Client: My target is a tetratricopeptide repeat protein from Streptomyces: MAGDEAGAATAQTEVLADKLRVLGPDHPDTLLGRNNLAHWRGEAGDAAGAATAFAELLADQLRVLGPDHPDTLVTRYYLTYWRGQADGASGGVR

The starting design is a 76-residue minibinder: SKEIEKQIKELQKKADEELDKIYKEIQEKARKVAKMPEEEQEKNMAAVFEVKKKYKEVNDIYTRAYLKLKRKLAAE

This is the structural model for those sequences.
């Protein structure tokens, strides 16, 4: 199982690059791709990188989708989660 | 090989179809939470996160299958 998360992040990066080229940066499918990539980065052990990616995504979702959009809400709560992991869980397991 | 590339495209199509269904459920549940008063939202997000966990599990299965095919393609 080791490395599967890193391989998944690589696959999601390739998919995201295609979405950016074809759909543009503000398309909902592109924004969903960024959410997926940030998740895999966190699961691969990069909680700080995940938190940074979710913070950037949230700013764009607020501009594009608005504060009440379901995707914006989900991202806001995931940002809180990954910031918590980056701040308090150095080597924590769960 | 053209056969492995075909298998990758078929896997991606199946993945998109299954994941879209789960994503729509996430949207529905999150939309309901967004209509709640702000002080009620956090405690009601658990149901949204449970469906997101399901999305994550299914996405993981398809991502692992995708990587397996990509490795097979690279070996040829």
């Amino acid at each position: 199982m080791a490395g599967d998360e890193a391989g998944a992040a690589t696959a999601q990066t390739e998919v995201l690059a295609d979405k950016l080229r074809v759909l543009g940066p503000d398309h909902p499918d592109t924004l969903l791709g960024r959410n997926n990539l940030a998740h895999w980065r966190g699961e691969a052990g990069d909680a700080a990188g995940a938190a940074t990616a979710f913070a950037e995504l949230l700013a764009d979702q607020l501009r594009v989708l608005g504060p009440d959009h379901p995707d914006t809400l989900v991202t806001r709560y995931y940002l809180t989660y990954w910031r918590g992991q980056a701040d308090g869980a150095s080597g924590g397991v769960r | 090989s053209k056969e492995i590339e075909k298998q990758i495209k078929e896997l991606q199509k199946k993945a998109d179809e299954e994941l879209d269904k789960i994503y729509k459920e996430i949207q529905e549940k999150a939309r309901k939470v967004a209509k709640m008063p702000e002080e009620e939202q956090e405690k009601n997000m658990a149901a949204v996160f449970e469906v997101k966990k399901k999305y994550k599990e299914v996405n993981d299965i398809y991502t692992r299958a995708y990587l397996k095919l990509k490795r097979k393609l690279a070996a040829e």

Where does it sit?

Consultant: Across a mostly helical surface. Binder helix 1 meets target L32, P70, D71 and L73, while helix 2 runs from target Y77 and Y78, past N36 and W40, to A11 and D4. All structures and binding outcomes here are computed, with no experiments behind them.

Client: The first step is Q41→M in binder helix 2, where glutamine grazes target L73 and Y77. What happens?

Consultant: It ranks lower than the start, our baseline, and gives no reliable pose. Glutamine's polar tip may matter at this edge.

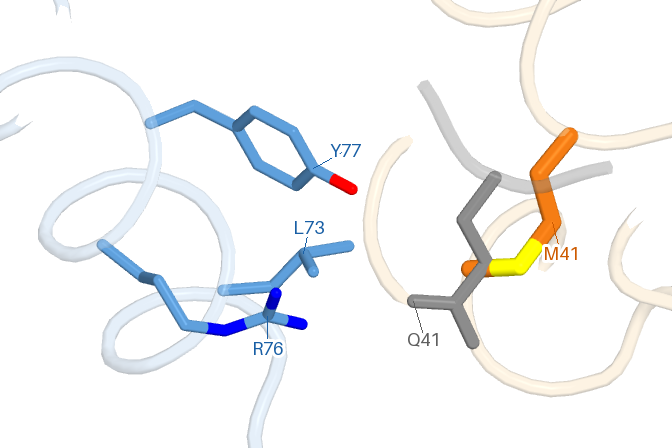
Q41→M overlaid on the earlier pose, with the old side chain gray, the new one orange, and target L73, R76 and Y77 blue. Dashes in these pictures mark polar contacts in a single prediction; some don't hold up in repeat predictions, and the text doesn't count them.

Client: And R31→L in helix 1? The arginine only brushes target P70.

Consultant: Predicted affinity is about level, so the baseline stays. The pose shifts and leucine packs against target L73. Gains elsewhere, such as binder A30 meeting target V74, seem to offset losses, such as binder V33 leaving target L73.

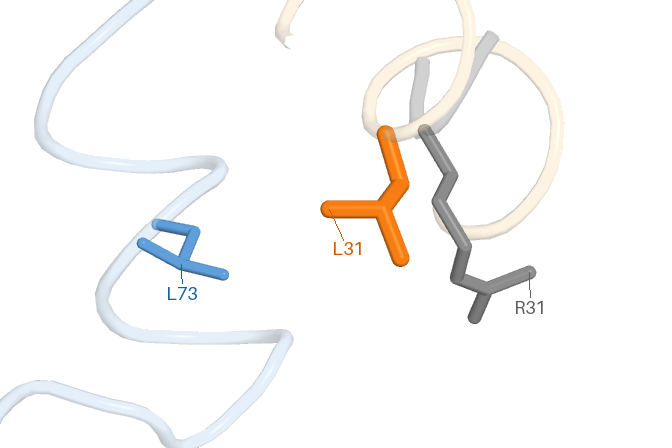
R31→L beside target L73, with the old binder overlaid on the new pose.

Client: What about R71→M in helix 2, where arginine has marginal contact with target D4?

Consultant: It is predicted to bind more weakly, and its placement is uncertain. Positive charge may be useful near this acidic part of the target.

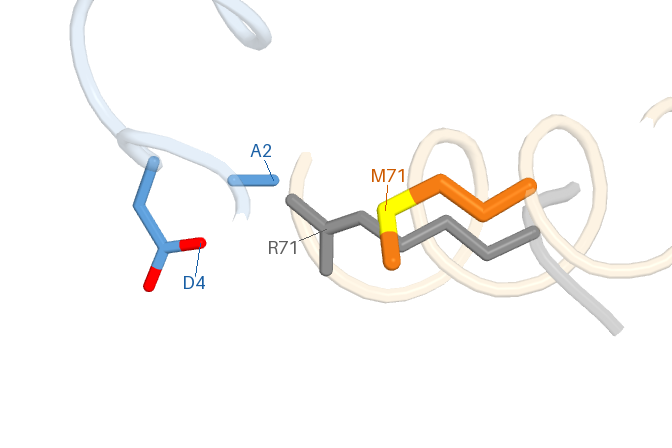
R71→M with target A2 and D4.

Client: R64→Q changes a helix 2 arginine that packs against target D4 and forms a salt bridge with it.

Consultant: The ranking hardly moves, and the substitution is not kept. Glutamine just reaches target A8, binder K52 gains a hydrogen bond to target N36, and binder D60 leaves target W40. The salt bridge appears dispensable in this baseline.

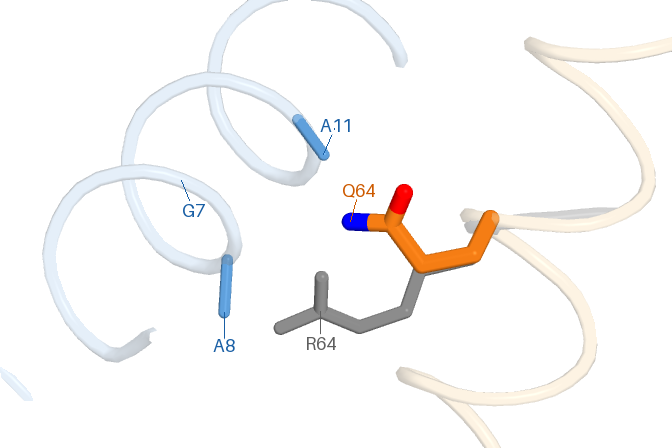
R64→Q near target G7, A8 and A11, with the old binder overlaid on the new pose.

Client: How does M45→Y fare? This helix 2 methionine rests on target L73, V74 and Y77.

Consultant: Predicted affinity decreases, and no dependable pose emerges. A flexible methionine probably fits this hydrophobic patch better than a rigid ring.

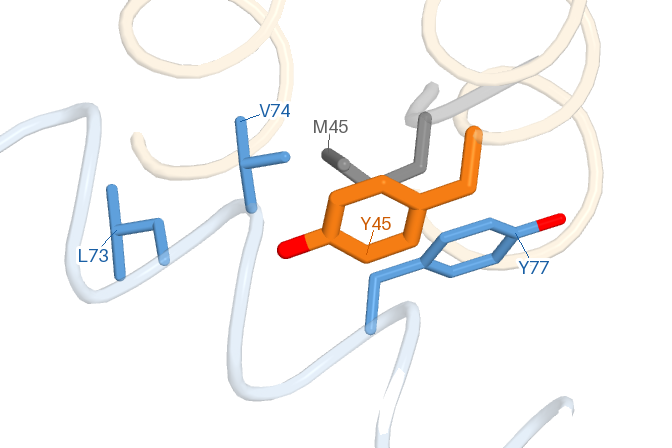
M45→Y with target L73, V74 and Y77.

Client: In helix 1, A30 sits against target P70. What does A30→G do?

Consultant: It ranks lower, without a trustworthy pose. Glycine removes the contacting methyl group and tends to loosen helices, and either could contribute.

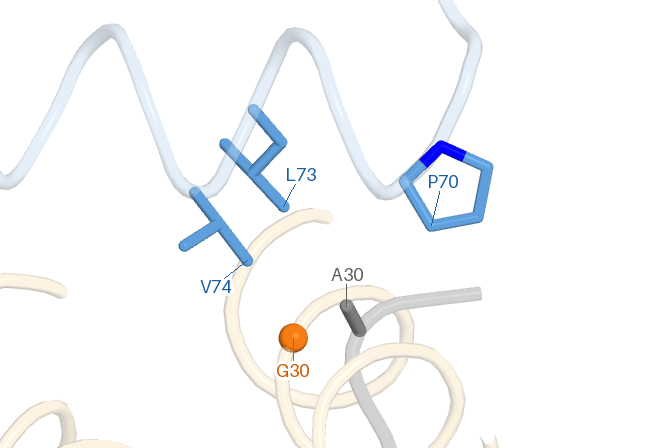
A30→G with target P70, L73 and V74.

Client: And A30→N, at that same contact with target P70?

Consultant: That is predicted to bind more weakly, with its placement unresolved. A larger polar amide may be hard to accommodate against the proline ring.

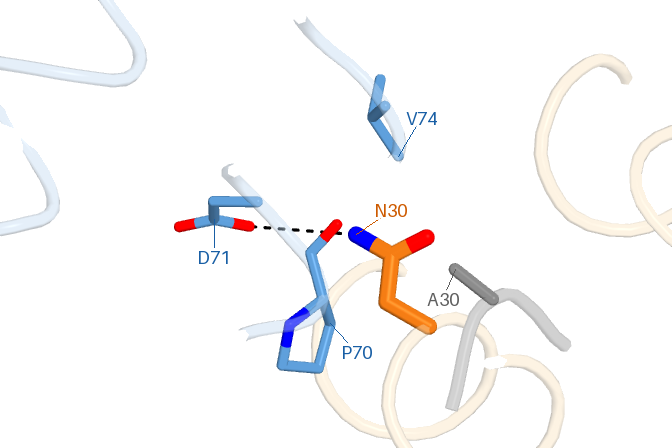
A30→N with target P70, D71 and V74.

Client: Q41→W returns to the helix 2 glutamine skimming target L73 and Y77.

Consultant: Predicted affinity decreases, and there is no clear pose. Since methionine also loses here, the position may prefer a polar side chain to added hydrophobic surface.

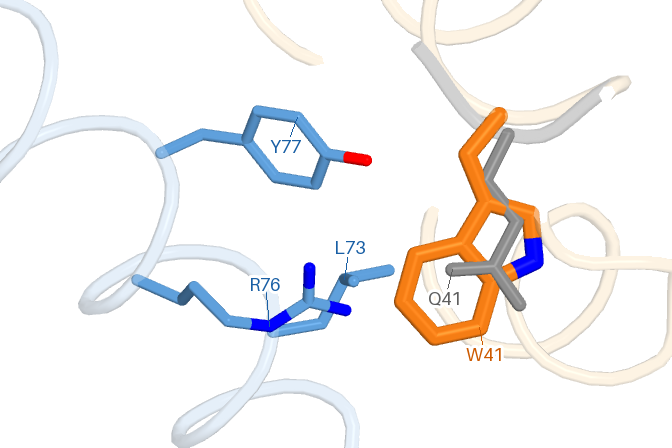
Q41→W overlaid on the earlier pose, near target L73, R76 and Y77.

Client: What of Q27→V in helix 1, where glutamine lightly touches target H69, P70 and D71?

Consultant: The design ranks lower and cannot be placed reliably. Valine's short, branched side chain may suit neither the helix nor these partly polar neighbours.

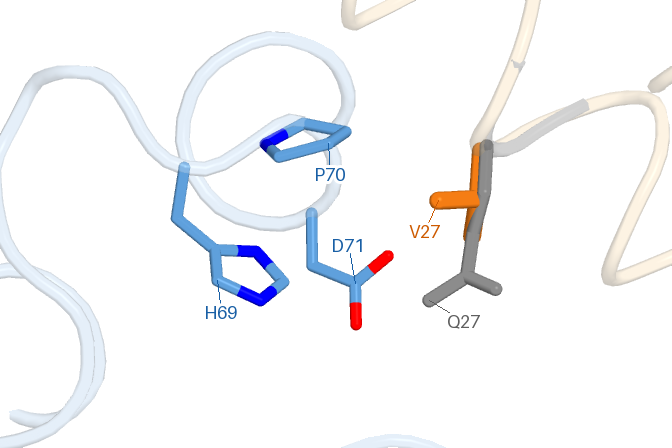
Q27→V overlaid on the earlier pose, near target H69, P70 and D71.

Client: K70→E replaces a helix 2 lysine that just reaches target E14.

Consultant: It is predicted to bind more weakly. With no firm pose to inspect, repulsion between the two glutamates is a plausible inference.

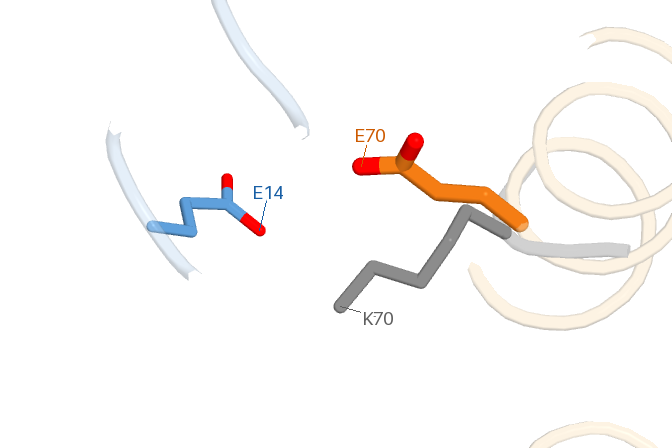
K70→E overlaid on the earlier pose, beside target E14.

Client: And A34→F in helix 1? The alanine grazes target D68 and L73.

Consultant: This ranks lower, with an uncertain pose, perhaps because the ring crowds the target around D68. The starting design is still the baseline.

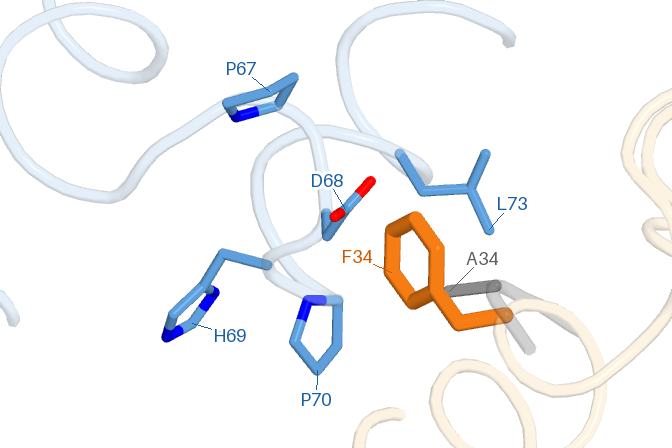
A34→F overlaid on the earlier pose, near target P67, D68, H69, P70 and L73.

Client: N59→D alters a helix 2 asparagine in slight contact with target Q12 and W40. How does that step go?

Consultant: Predicted affinity increases greatly, and this becomes the baseline. The pose shifts, and aspartate hydrogen bonds to target Q12 and N36. Binder Q41 now packs against and hydrogen bonds to target Y77, and binder Y55 packs against target N36, while binder T63 and R64 lose packing on target A8 and D4, respectively. A carboxylate is a good acceptor for both target amides, which probably anchors the new pose.

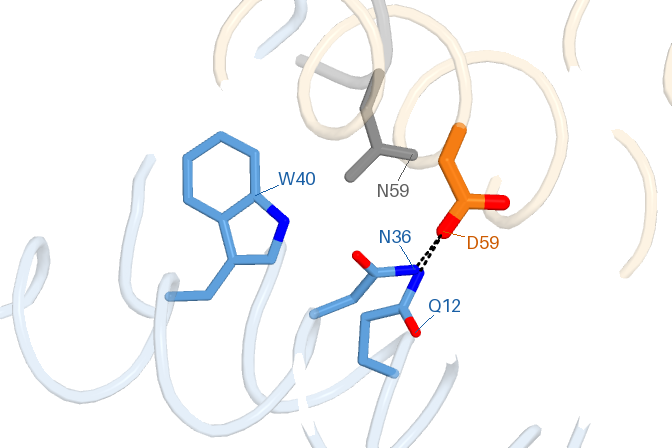
N59→D with target Q12, N36 and W40.

Client: What does R64→Q do on this baseline? The arginine now hydrogen bonds to the backbone of target D4 and lies against target G7.

Consultant: Here it ranks lower, so arginine stays. Glutamine only skims target G7, A8 and A11. The shifted pose seems to depend more on arginine's reach, so a substitution tolerated in one setting can be costly in another.

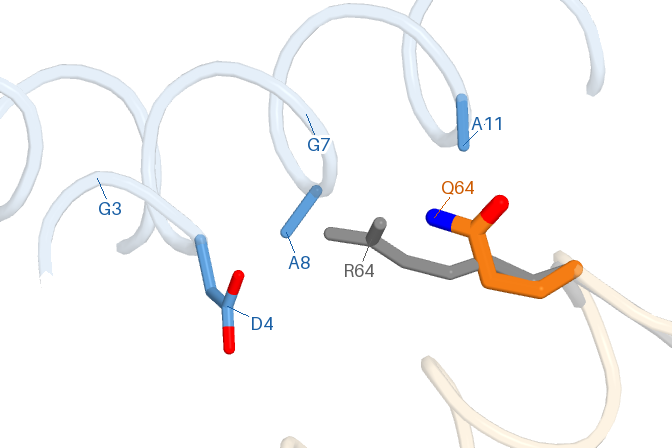
R64→Q with target G3, D4, G7, A8 and A11.

Client: F49→Y adds a hydroxyl to a helix 2 ring nestled against target Y77 and Y78.

Consultant: It ranks about the same and is not carried forward. Tyrosine keeps the packing with target Y78 but not Y77, suggesting some latitude in how the ring sits.

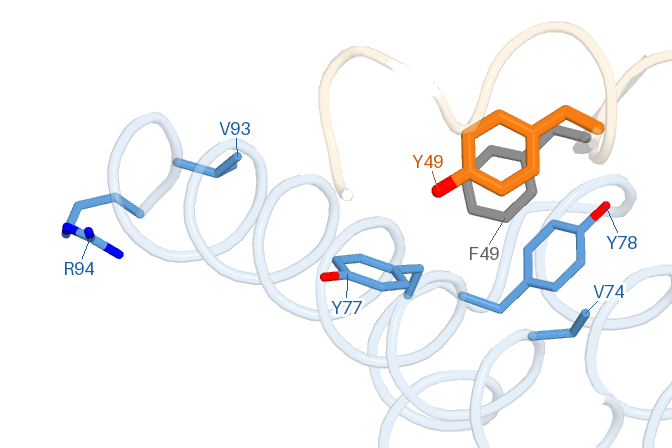
F49→Y with target V74, Y77, Y78, V93 and R94.

Client: What about E50→Q, at a helix 2 position with no consistent target contact?

Consultant: Predicted affinity is essentially unchanged, and so is the baseline. Glutamine makes no lasting contact either, so this charge probably matters little.

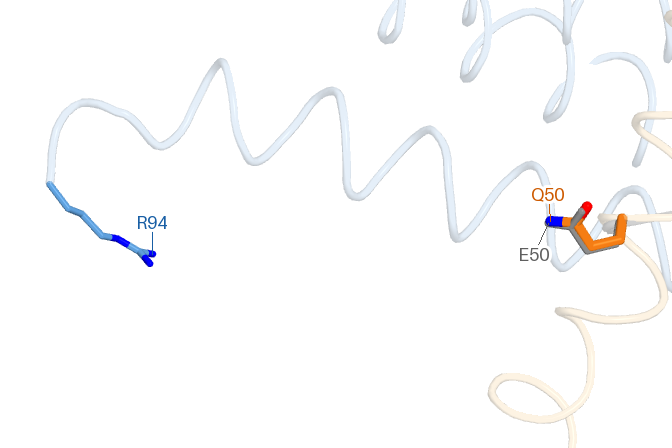
E50→Q with target R94.

Client: K56→Y replaces a helix 2 lysine that packs against target N36, H39 and W40 and hydrogen bonds to target H39 and Y78.

Consultant: It is predicted to bind more tightly and joins D59 in the baseline. Tyrosine hydrogen bonds to target N35 and packs against target N35, N36, H39, W40 and Y78, though binder Y55 loses its packing on target N36. A ring with a polar tip likely suits this mixture of aromatics and amides.

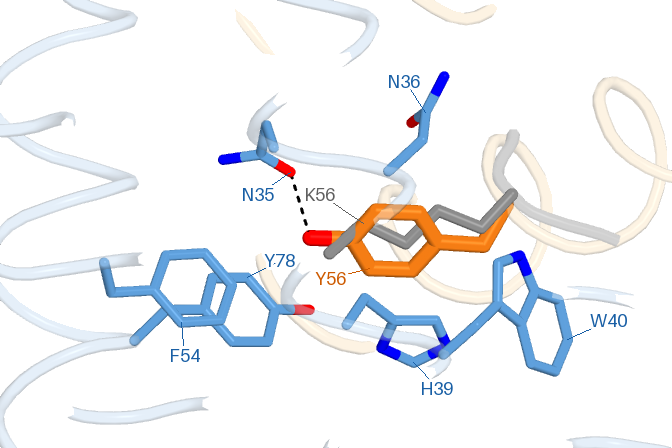
K56→Y with target N35, N36, H39, W40, F54 and Y78.

Client: And A30→S in helix 1, where alanine still rests on target P70?

Consultant: The two rank about equally, so alanine stays. Serine keeps the contact with target P70. Alongside glycine and asparagine, both tried on the starting design, this suggests the position needs a side chain, but a small one.

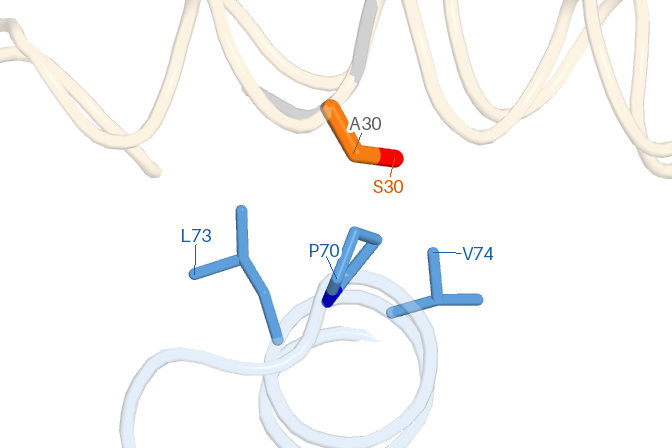
A30→S with target P70, L73 and V74.

Client: Which design comes out best overall?

Consultant: The one carrying N59→D and K56→Y, which ranks far higher than the start and has a confidently predicted interface: SKEIEKQIKELQKKADEELDKIYKEIQEKARKVAKMPEEEQEKNMAAVFEVKKKYYEVDDIYTRAYLKLKRKLAAE

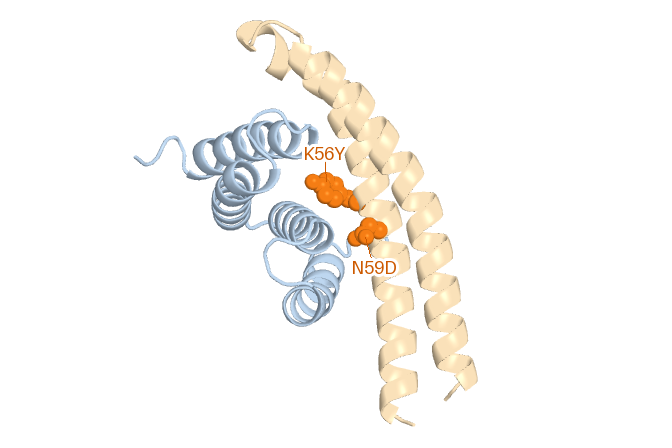
The final complex, with the target pale blue, the binder pale orange, and the N59→D and K56→Y side chains as orange spheres.

Client: So what does this target want from a binder?

Consultant: The predictions favor a helix presenting aspartate at 59 to target Q12 and N36, and tyrosine at 56 to target N35, H39, W40 and Y78. Further along, they favor flexible, hydrophobic methionine at binder 45 against target V74 and Y77, and accept phenylalanine or tyrosine at 49. At the edges, they favor glutamine at binder 41 for target Y77, arginine at binder 64 for target D4, and alanine or serine at binder 30 against target P70.

On the starting binder, they disfavor large rings at 34 and 45, hydrophobic replacements for Q27 and Q41, glycine or asparagine at 30, and K70→E or R71→M, which remove positive charge near target E14 and D4. Those variants lack reliable poses, so the reasons for avoiding them remain inferences.